# Reshaping a nanobody against an acetolactate synthase small subunit

The target, from the small subunit of Kytococcus acetolactate synthase: MKRHALSVTAENHPGVLTKVCGLFATRDANIQYLAAAPTLQKGVSHMTIVVRANDQFDVEDLITHVEQVPHVVAVEAIDDVDAVATELQTTADRAPRTVGSLTQRAF

The starting nanobody: QVQLQESGGGLVQAGGSLRLSCAVSGITFRSYVMYWYRQAPGKQRELVAIILTKGRTYYADSAKGRFTISRDNTKNTVYLQMDNLKPEDTAVYYCNAWYVIYGYWGQGTQVTVSS

Modelled complex:
């Protein structure tokens, strides 16, 4: 099992995330991390996706199909998957604790 | 401290050219996808161009064939070469950097294209 990371820029539209995630599911890729956030520009979002998949998984083929999803603007594989996964895990571990003041983070 | 500083804007006649630069500090620049956006008076900010970490580029329809985004990872700088400028290109141009969950914006540089 091997991990892959993708950076996706897309127009906000109700079906975009569903279609992108479906492409992973049809290839037996399990999403380990998913972060999506809008930009200051209305209607554009950034997504970072880390998946774990078997040896049959072809990340370049997936990228080709994700690029064809309506409203997807740009897609790139991120070479340093471990660095990306660490950043996402560190963010998850910084969730507010029940002691003292709560700090909210927007995604 | 992260800083994005745009430069190279100004007043230019229609049909002219400008080169915008955005100097970046405080991040690992080579890991960031870089964007140019613009905002004309009374309009929403719109995407102009994207350059990915490995150099692949994407352009809005309004920019295709006239604008070229590039990056220099040794100078931590992204560029926008704008050719055959039109009055419709008049806007404040912003650079933007994104990595994972981290996004940063510059303060913008004004581009004015006169008839």
């Amino acid at each position: 099992m091997k991990r892959h990371a993708l950076s996706v820029t897309a127009e906000n539209h109700p079906g975009v995330l569903t279609k992108v995630c479906g492409l992973f599911a049809t290839r037996d890729a399990n999403i380990q991390y998913l972060a999506a956030a809008p930009t200051l520009q209305k209607g554009v979002s950034h997504m970072t996706i880390v998946v774990r998949a078997n040896d049959q998984f072809d990340v370049e083929d997936l990228i080709t199909h994700v690029e064809q999803v309506p409203h997807v603007v740009a897609v790139e594989a991120i070479d340093d998957v471990d660095a990306v996964a660490t950043e996402l895990q560190t963010t998850a571990d910084r969730a507010p604790r029940t002691v003292g003041s709560l700090t909210q983070r927007a995604f | 401290q992260v800083q994005l500083q745009e430069s190279g804007g100004g007043l230019v006649q229609a049909g002219g050219s400008l080169r915008l630069s955005c100097a970046v500090s405080g991040i690992t620049f080579r890991s960031y996808v870089m964007y140019w956006y613009r905002q004309a008076p009374g309009k929403q900010r719109e995407l102009v161009a994207i350059i990915l970490t490995k150099g692949r580029t994407y352009y809005a329809d309004s920019a295709k064939g006239r604008f070229t985004i590039s990056r220099d990872n040794t100078k931590n700088t992204v560029y926008l070469q704008m050719d055959n400028l039109k009055p419709e290109d008049t806007a404040v141009y912003y650079c933007n950097a994104w990595y994972v969950i981290y996004g940063y914006w510059g303060q913008g540089t004004q581009v004015t294209v006169s008839s």

The site spans target strands (Ser7–Thr9, Val44–Thr48, Val73–Glu76), nearby loops, and helices bearing Glu67, Val84, Glu87, Leu88 and Thr91. Numbering is sequential along each chain, not by an antibody scheme. Replaced residues are the binder's, and the partners they touch are the target's. All structures and binding changes here are computed, not measured.

## Thr53→Arg + Arg56→Lys + Tyr58→Pro

In CDR2, Thr53 hydrogen-bonds to Glu76, Arg56 pairs with Glu67, and Tyr58 touches Glu67, Val73 and Ala74. What do arginine, lysine and proline do here?

Predicted affinity holds about level, and the starting design stays. Arg53 gains a salt bridge to Glu76 and Lys56 keeps Glu67, but Pro58 loses most of tyrosine's contacts. Gain and loss may cancel.

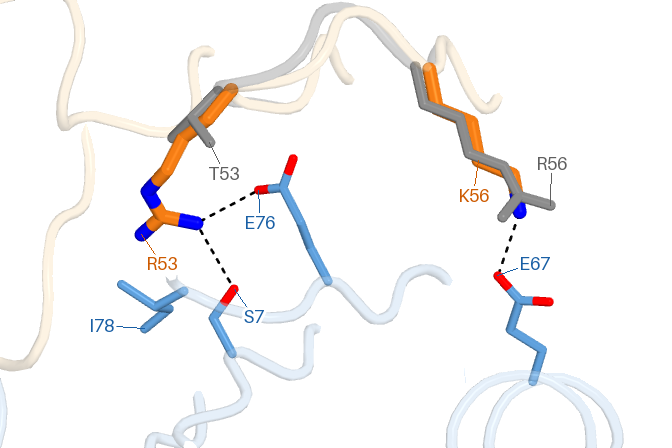
Thr53→Arg and Arg56→Lys (old side chains gray, new orange) near target Glu67 and Glu76 (blue). Only one of the repeated predictions is pictured each time, with dashes for its possible hydrogen bonds; the discussion ignores those that don't recur across predictions.

## Ile50→Val + Tyr99→Leu + Val100→Arg

Ile50 rests on Thr9, Tyr99 on Val84, and Val100 on Val84 and Leu88. What if the first two shrink and the third becomes arginine?

The variant is far inferior by the score and cannot be placed reliably. A long, charged side chain plausibly fits that nonpolar patch poorly.

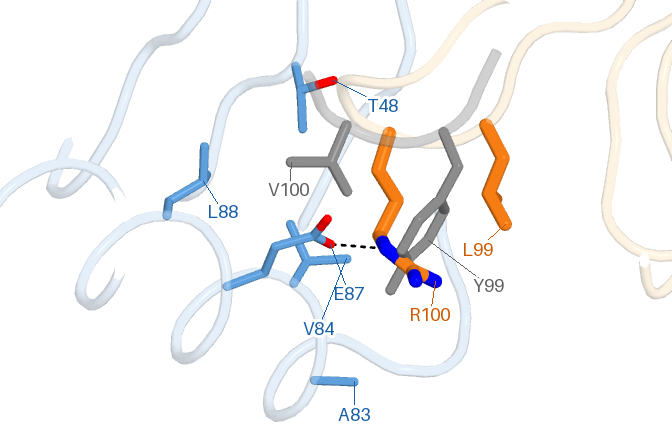
Val100→Arg and Tyr99→Leu near target Val84, Glu87 and Leu88.

## Thr53→Lys + Lys54→Asn + Val100→Ser

Thr53 holds Glu76, Lys54 pairs with Asp79, and Val100 sits against Val84 and Leu88. How do lysine, asparagine and serine compare?

Predicted affinity falls steeply, leaving no dependable model. Losing both a salt bridge and hydrophobic packing could explain it.

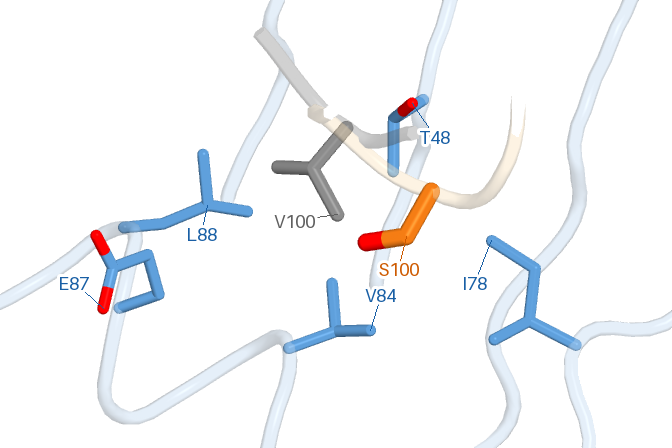
Val100→Ser near target Thr48, Val84 and Leu88.

## Leu52→Phe + Asn96→Ser + Tyr102→Leu

Leu52 leans on Glu76, Asn96 grazes His46, and Tyr102 hydrogen-bonds to Glu87. What follows with phenylalanine, serine and leucine?

The modelled interface deteriorates sharply. Phe52 spreads across Ala74, Val75 and Glu76, but Leu102 hardly reaches Glu87, and framework contacts shift. The lost polar contact may outweigh the added packing.

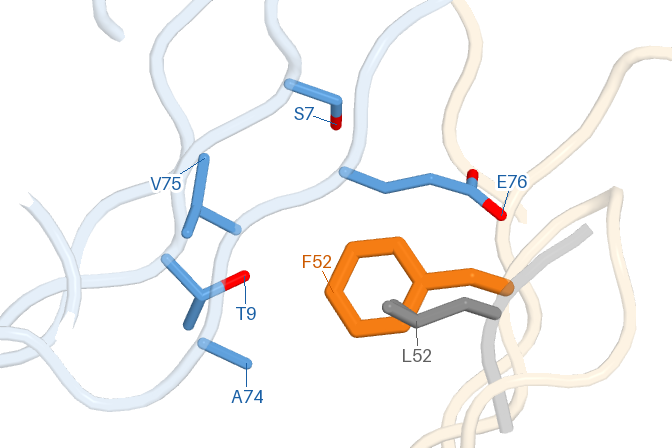
Leu52→Phe near target Ala74, Val75 and Glu76.

## Tyr35→Leu + Ile50→Phe + Tyr99→Met

Tyr35 in CDR1 hydrogen-bonds to Thr9 and His46, Ile50 also meets Thr9, and Tyr99 meets Val84. Do leucine, phenylalanine and methionine suit these places?

They are predicted to weaken binding greatly, and the complex becomes uncertain. Leucine lacks tyrosine's hydroxyl, and phenylalanine may crowd the strand.

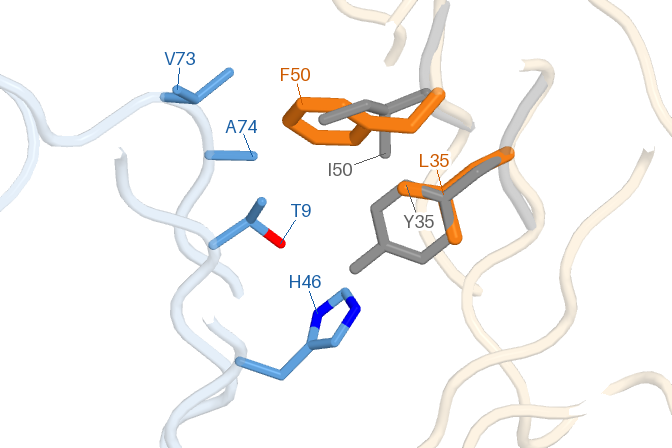
Ile50→Phe and Tyr35→Leu, overlaid on the earlier pose, near target Thr9 and His46.

## Val33→Ile

Val33 only brushes Ser7. Does an extra carbon matter?

The score is essentially unchanged, so valine stays. Ile33 skims Ser7 and Glu76, apparently too lightly to contribute.

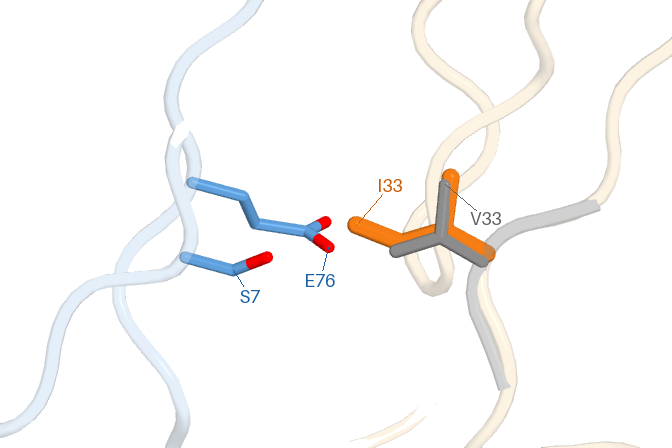
Val33→Ile near target Ser7 and Glu76.

## Thr53→Ser + Lys54→Tyr + Tyr102→Arg

Thr53 and Lys54 bond to Glu76, Lys54 also to Asp79, and Tyr102 to Glu87. What if threonine becomes serine and the positive charge moves from 54 to 102?

Predicted affinity drops a long way. Ser53 keeps its hydrogen bonds, but Tyr54 loses the Asp79 bridge and the backbone bond to Glu76. Arg102 pairs with Glu87 yet approaches target Arg94, where repulsion may offset that gain.

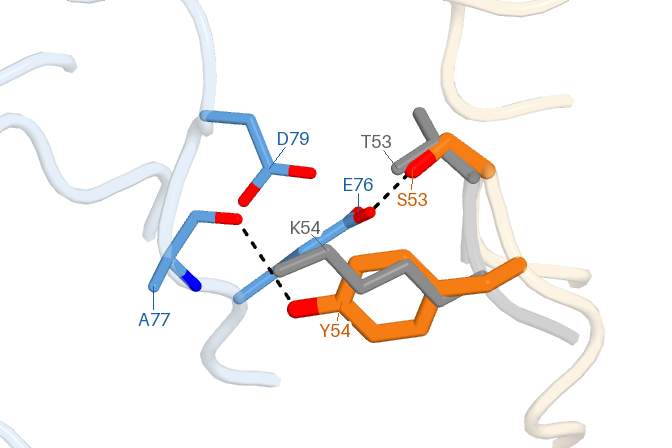
Lys54→Tyr and Thr53→Ser near target Glu76, Ala77 and Asp79.

## Leu52→Phe + Asn96→Thr + Tyr102→Arg

Leu52 still contacts Glu76, Asn96 borders His46, and Tyr102 bonds to Glu87. How does phenylalanine fare alongside threonine and arginine?

By the score this variant is much inferior. With no trustworthy structure, contacts cannot say why.

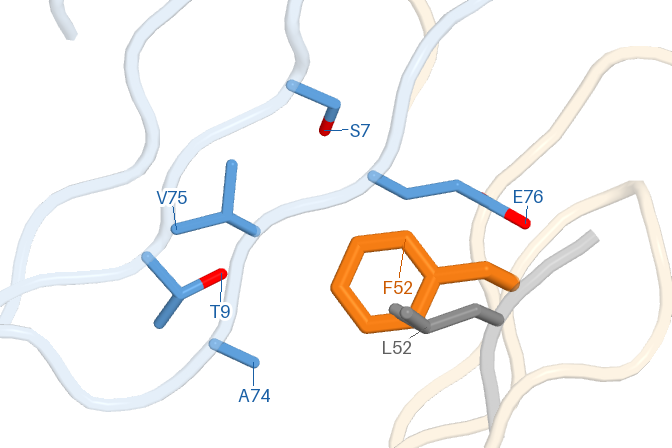
Leu52→Phe beside the target strand from Ala74 to Glu76.

## Ile50→Leu + Thr53→Arg + Tyr99→His

Ile50 touches Thr9, Thr53 bonds to Glu76, and Tyr99 covers Val84. What comes of leucine, arginine and histidine?

The modelled interface improves, making this the best design so far. Arg53 forms a salt bridge with Glu76, hydrogen-bonds to Ser7 and lies along Ile78. Leu50 meets Ala74, while His99 merely grazes Glu87. Arginine's reach and charge probably help, a benefit Pro58 may have masked earlier, though no variant isolates it.

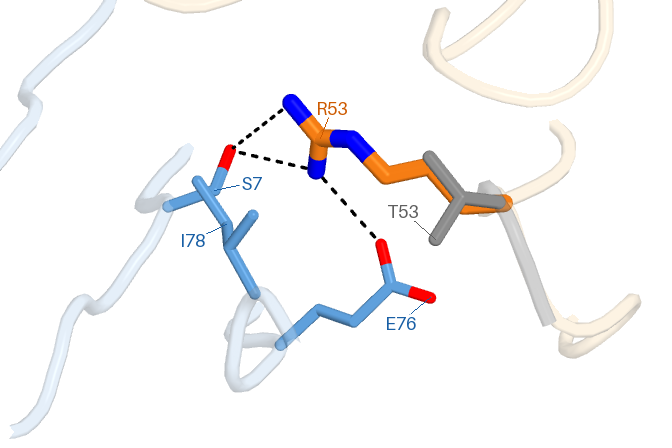
Thr53→Arg near target Ser7, Glu76 and Ile78.

## Val33→Leu + Tyr35→Leu + Ile101→Thr

Val33 skims Ser7 and Glu76, Tyr35 bonds to Thr9 and His46, and Ile101 rests on Thr91 and Phe107. Where do two leucines and a threonine lead?

Predicted affinity falls. Thr101 trades its packing for hydrogen bonds to Glu87, while both leucines make only glancing contact. Losing tyrosine's ring and hydroxyl is a likely cost.

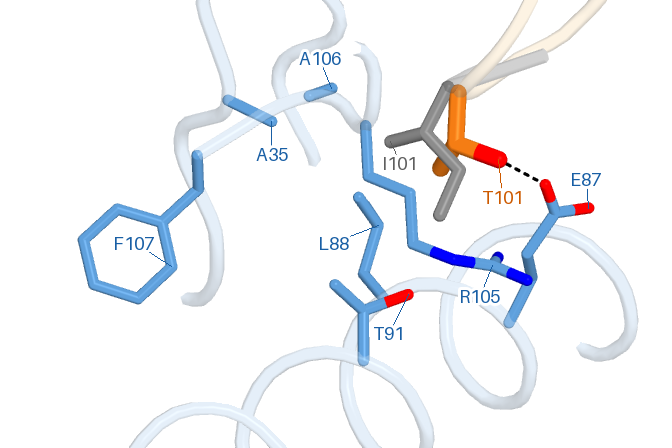
Ile101→Thr near target Glu87, Thr91 and Phe107.

## Gly103→Asn

Gly103 in CDR3 has no lasting partner. What does adding an amide side chain do?

It is predicted to strengthen binding, and Asn103 joins the best design so far. Its faint contacts with Thr39 and His46 hardly explain the gain; replacing flexible glycine may steady the loop.

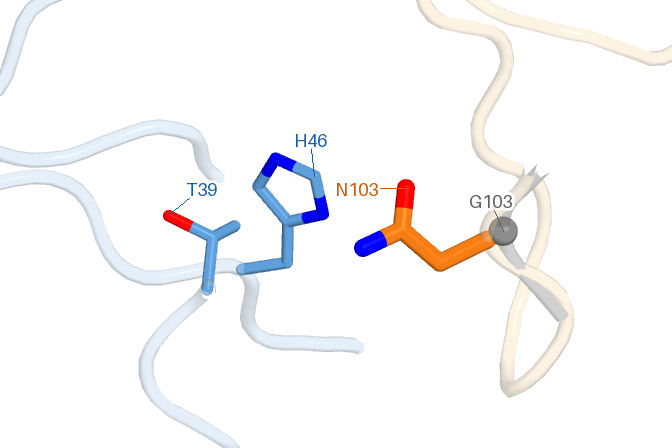
Gly103→Asn near target Thr39 and His46.

## Arg56→Lys

Arg56 forms a salt bridge with Glu67. Does the kind of positive group matter?

Predicted affinity scarcely moves, and arginine stays. Lys56 makes the same bridge, suggesting that charge counts more than shape here.

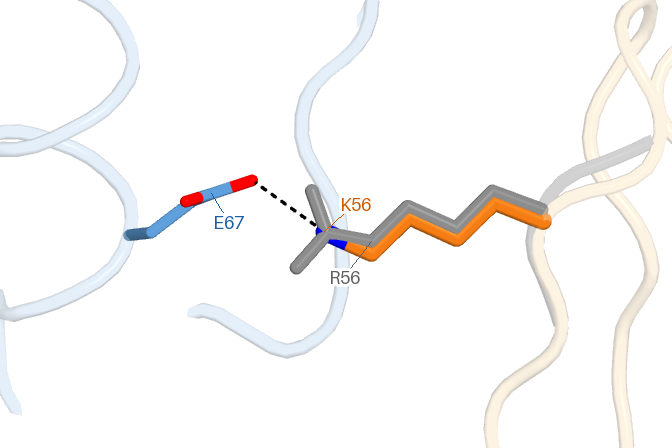
Arg56→Lys near target Glu67.

## Arg53→Met + Asn96→Tyr + Val100→Ala

Arg53 engages Ser7, Glu76 and Ile78, Asn96 brushes His46, and Val100 nestles against Val84 and Leu88. What about methionine, tyrosine and alanine?

The result is far inferior by the score, with no convincing placement. Methionine cannot form the salt bridge and alanine offers less nonpolar surface, so either could contribute, as could tyrosine's bulk.

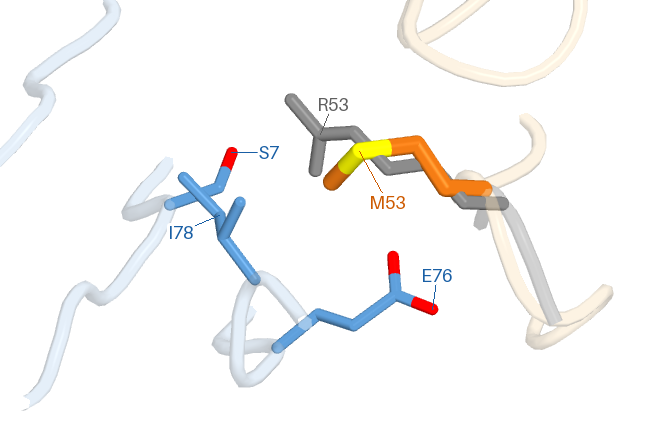
Arg53→Met near target Ser7, Glu76 and Ile78.

## Leu50→Trp + Leu52→Ile + Ile101→Met

Leu50 and Leu52 together cover Thr9, Ala74 and Glu76, while Ile101 meets Thr91. How do other hydrophobic shapes compare?

Predicted affinity plunges, and the binder's position is unresolved. Hydrophobicity alone seems insufficient, and tryptophan may be too large.

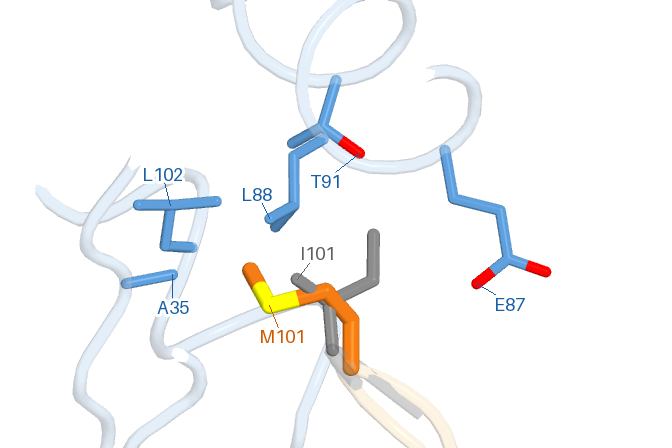
Ile101→Met near target Glu87, Leu88 and Thr91.

## Arg56→Lys + Tyr58→Trp + Tyr102→His

Arg56 and Tyr58 share Glu67, Tyr58 also covers Val73 and Ala74, and Tyr102 bonds to Glu87. What happens with lysine and two different rings?

This variant is superior by the score and becomes the best design so far. Lys56 keeps the bridge, Trp58 rests on Val73, His102 preserves the Glu87 hydrogen bond, and binder Leu47 now meets Val44. Since lysine alone changes little, the gain probably involves one or both rings.

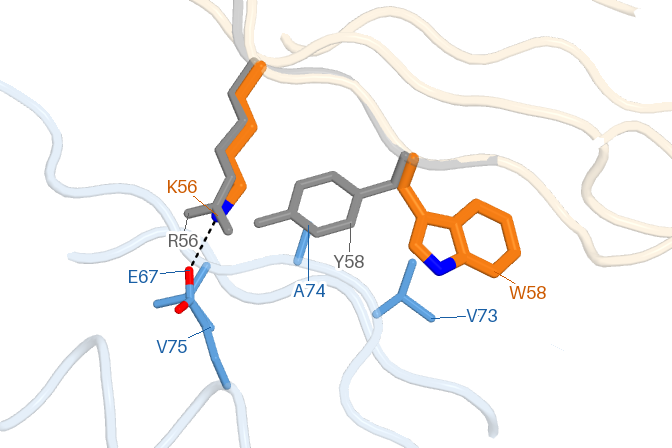
Tyr58→Trp and Arg56→Lys near target Glu67 and Val73.

## Arg53→His + Lys54→Arg + Val100→Ile

Arg53 pairs with Glu76, Lys54 with Asp79, and Val100 makes a backbone hydrogen bond to Thr48. Can related side chains stand in?

The modelled interface deteriorates badly. Arg54 bridges both acids, but His53 loses the bonds to Ser7 and Glu76, and Ile100 loses the bond to Thr48. Binder Trp98 also leaves Ser7 and Met47, so added bulk may displace CDR3.

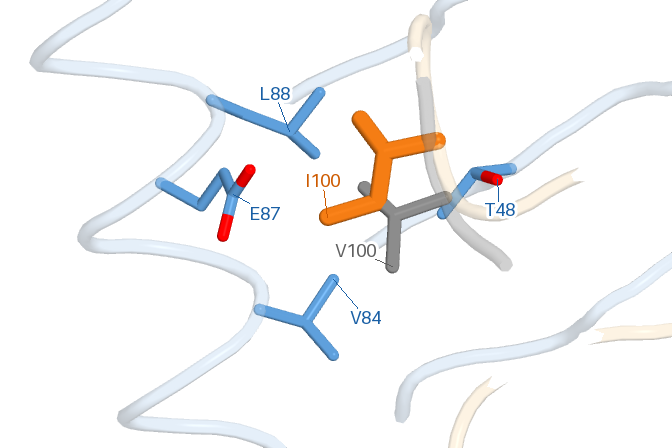
Val100→Ile near target Thr48, Val84 and Leu88.

## Tyr35→Phe + Trp58→Leu + Asn103→Gln

Tyr35 hydrogen-bonds to Thr9, Trp58 lies on Val73, and Asn103 skims Thr39 and His46. What do phenylalanine, leucine and glutamine bring?

Binding is predicted to weaken greatly, although Gln103 gains a hydrogen bond to His46. Phe35 retains the packing without the Thr9 bond, and Leu58 touches Val73 and Ala74. The missing hydroxyl and the smaller side chain at 58 are both suspects.

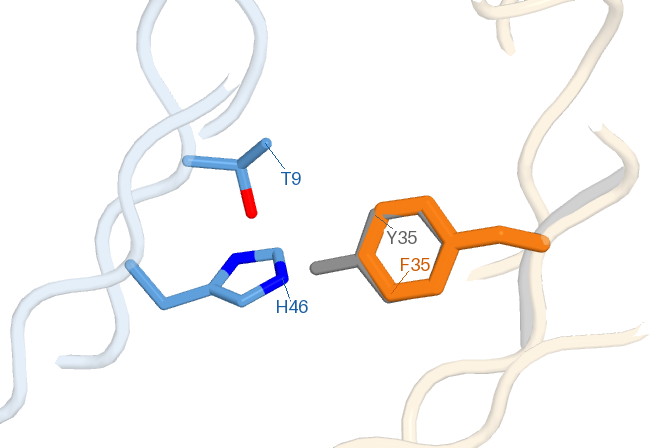
Tyr35→Phe near target Thr9 and His46.

## Tyr35→Asn + Leu50→Arg + His102→Val

Tyr35 and Leu50 converge on Thr9, and His102 bonds to Glu87. What if the first two turn more polar and the third nonpolar?

Predicted affinity falls sharply, and no reliable arrangement emerges. Arginine may bury an unpaired charge, while valine's side chain cannot hydrogen-bond.

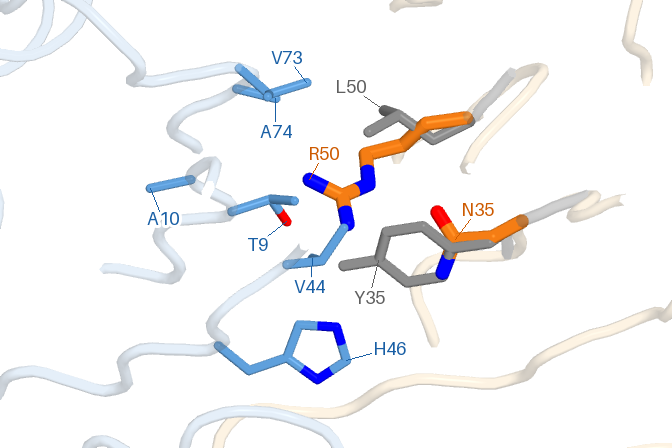
Leu50→Arg and Tyr35→Asn, overlaid on the earlier pose, near target Thr9, His46 and Ala74.

## What does this target want from a binder?

The best design overall carries Ile50→Leu + Thr53→Arg + Arg56→Lys + Tyr58→Trp + Tyr99→His + Tyr102→His + Gly103→Asn, and is far superior to the start by the score.

Its sequence: QVQLQESGGGLVQAGGSLRLSCAVSGITFRSYVMYWYRQAPGKQRELVALILRKGKTWYADSAKGRFTISRDNTKNTVYLQMDNLKPEDTAVYYCNAWHVIHNYWGQGTQVTVSS

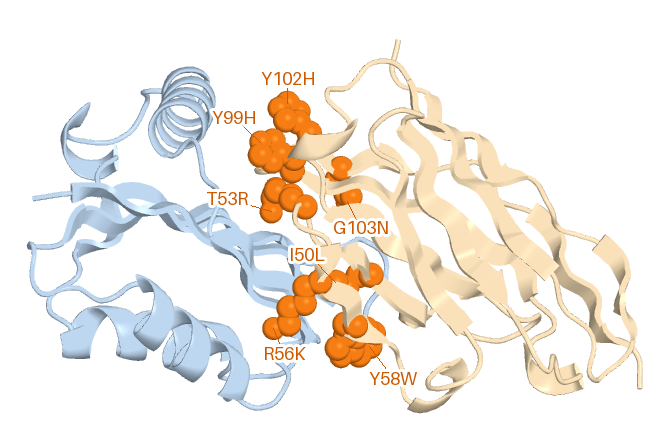
The final complex, with the target pale blue, the binder pale orange and the replaced side chains as orange spheres.

The predictions favor positive charge in CDR2: Arg53 facing target Glu76, Lys54 facing Asp79, and lysine or arginine at 56 facing Glu67. Over the target's strands, they favor binder Tyr35 with its hydroxyl on Thr9, medium aliphatic side chains at 50 and 52, an aromatic ring at 58, and the unchanged Trp98. Against the helix, they favor compact Val100, hydrophobic Ile101, and a ring at 102 that hydrogen-bonds to target Glu87. Binder Asn103 is the only predicted gain shown in isolation.

They disfavor variants that replace binder Tyr35, Leu52, Lys54, Asn96 or Val100, or put bulk or charge at 50. Those replacements always come in groups, so the blame on any one remains an inference.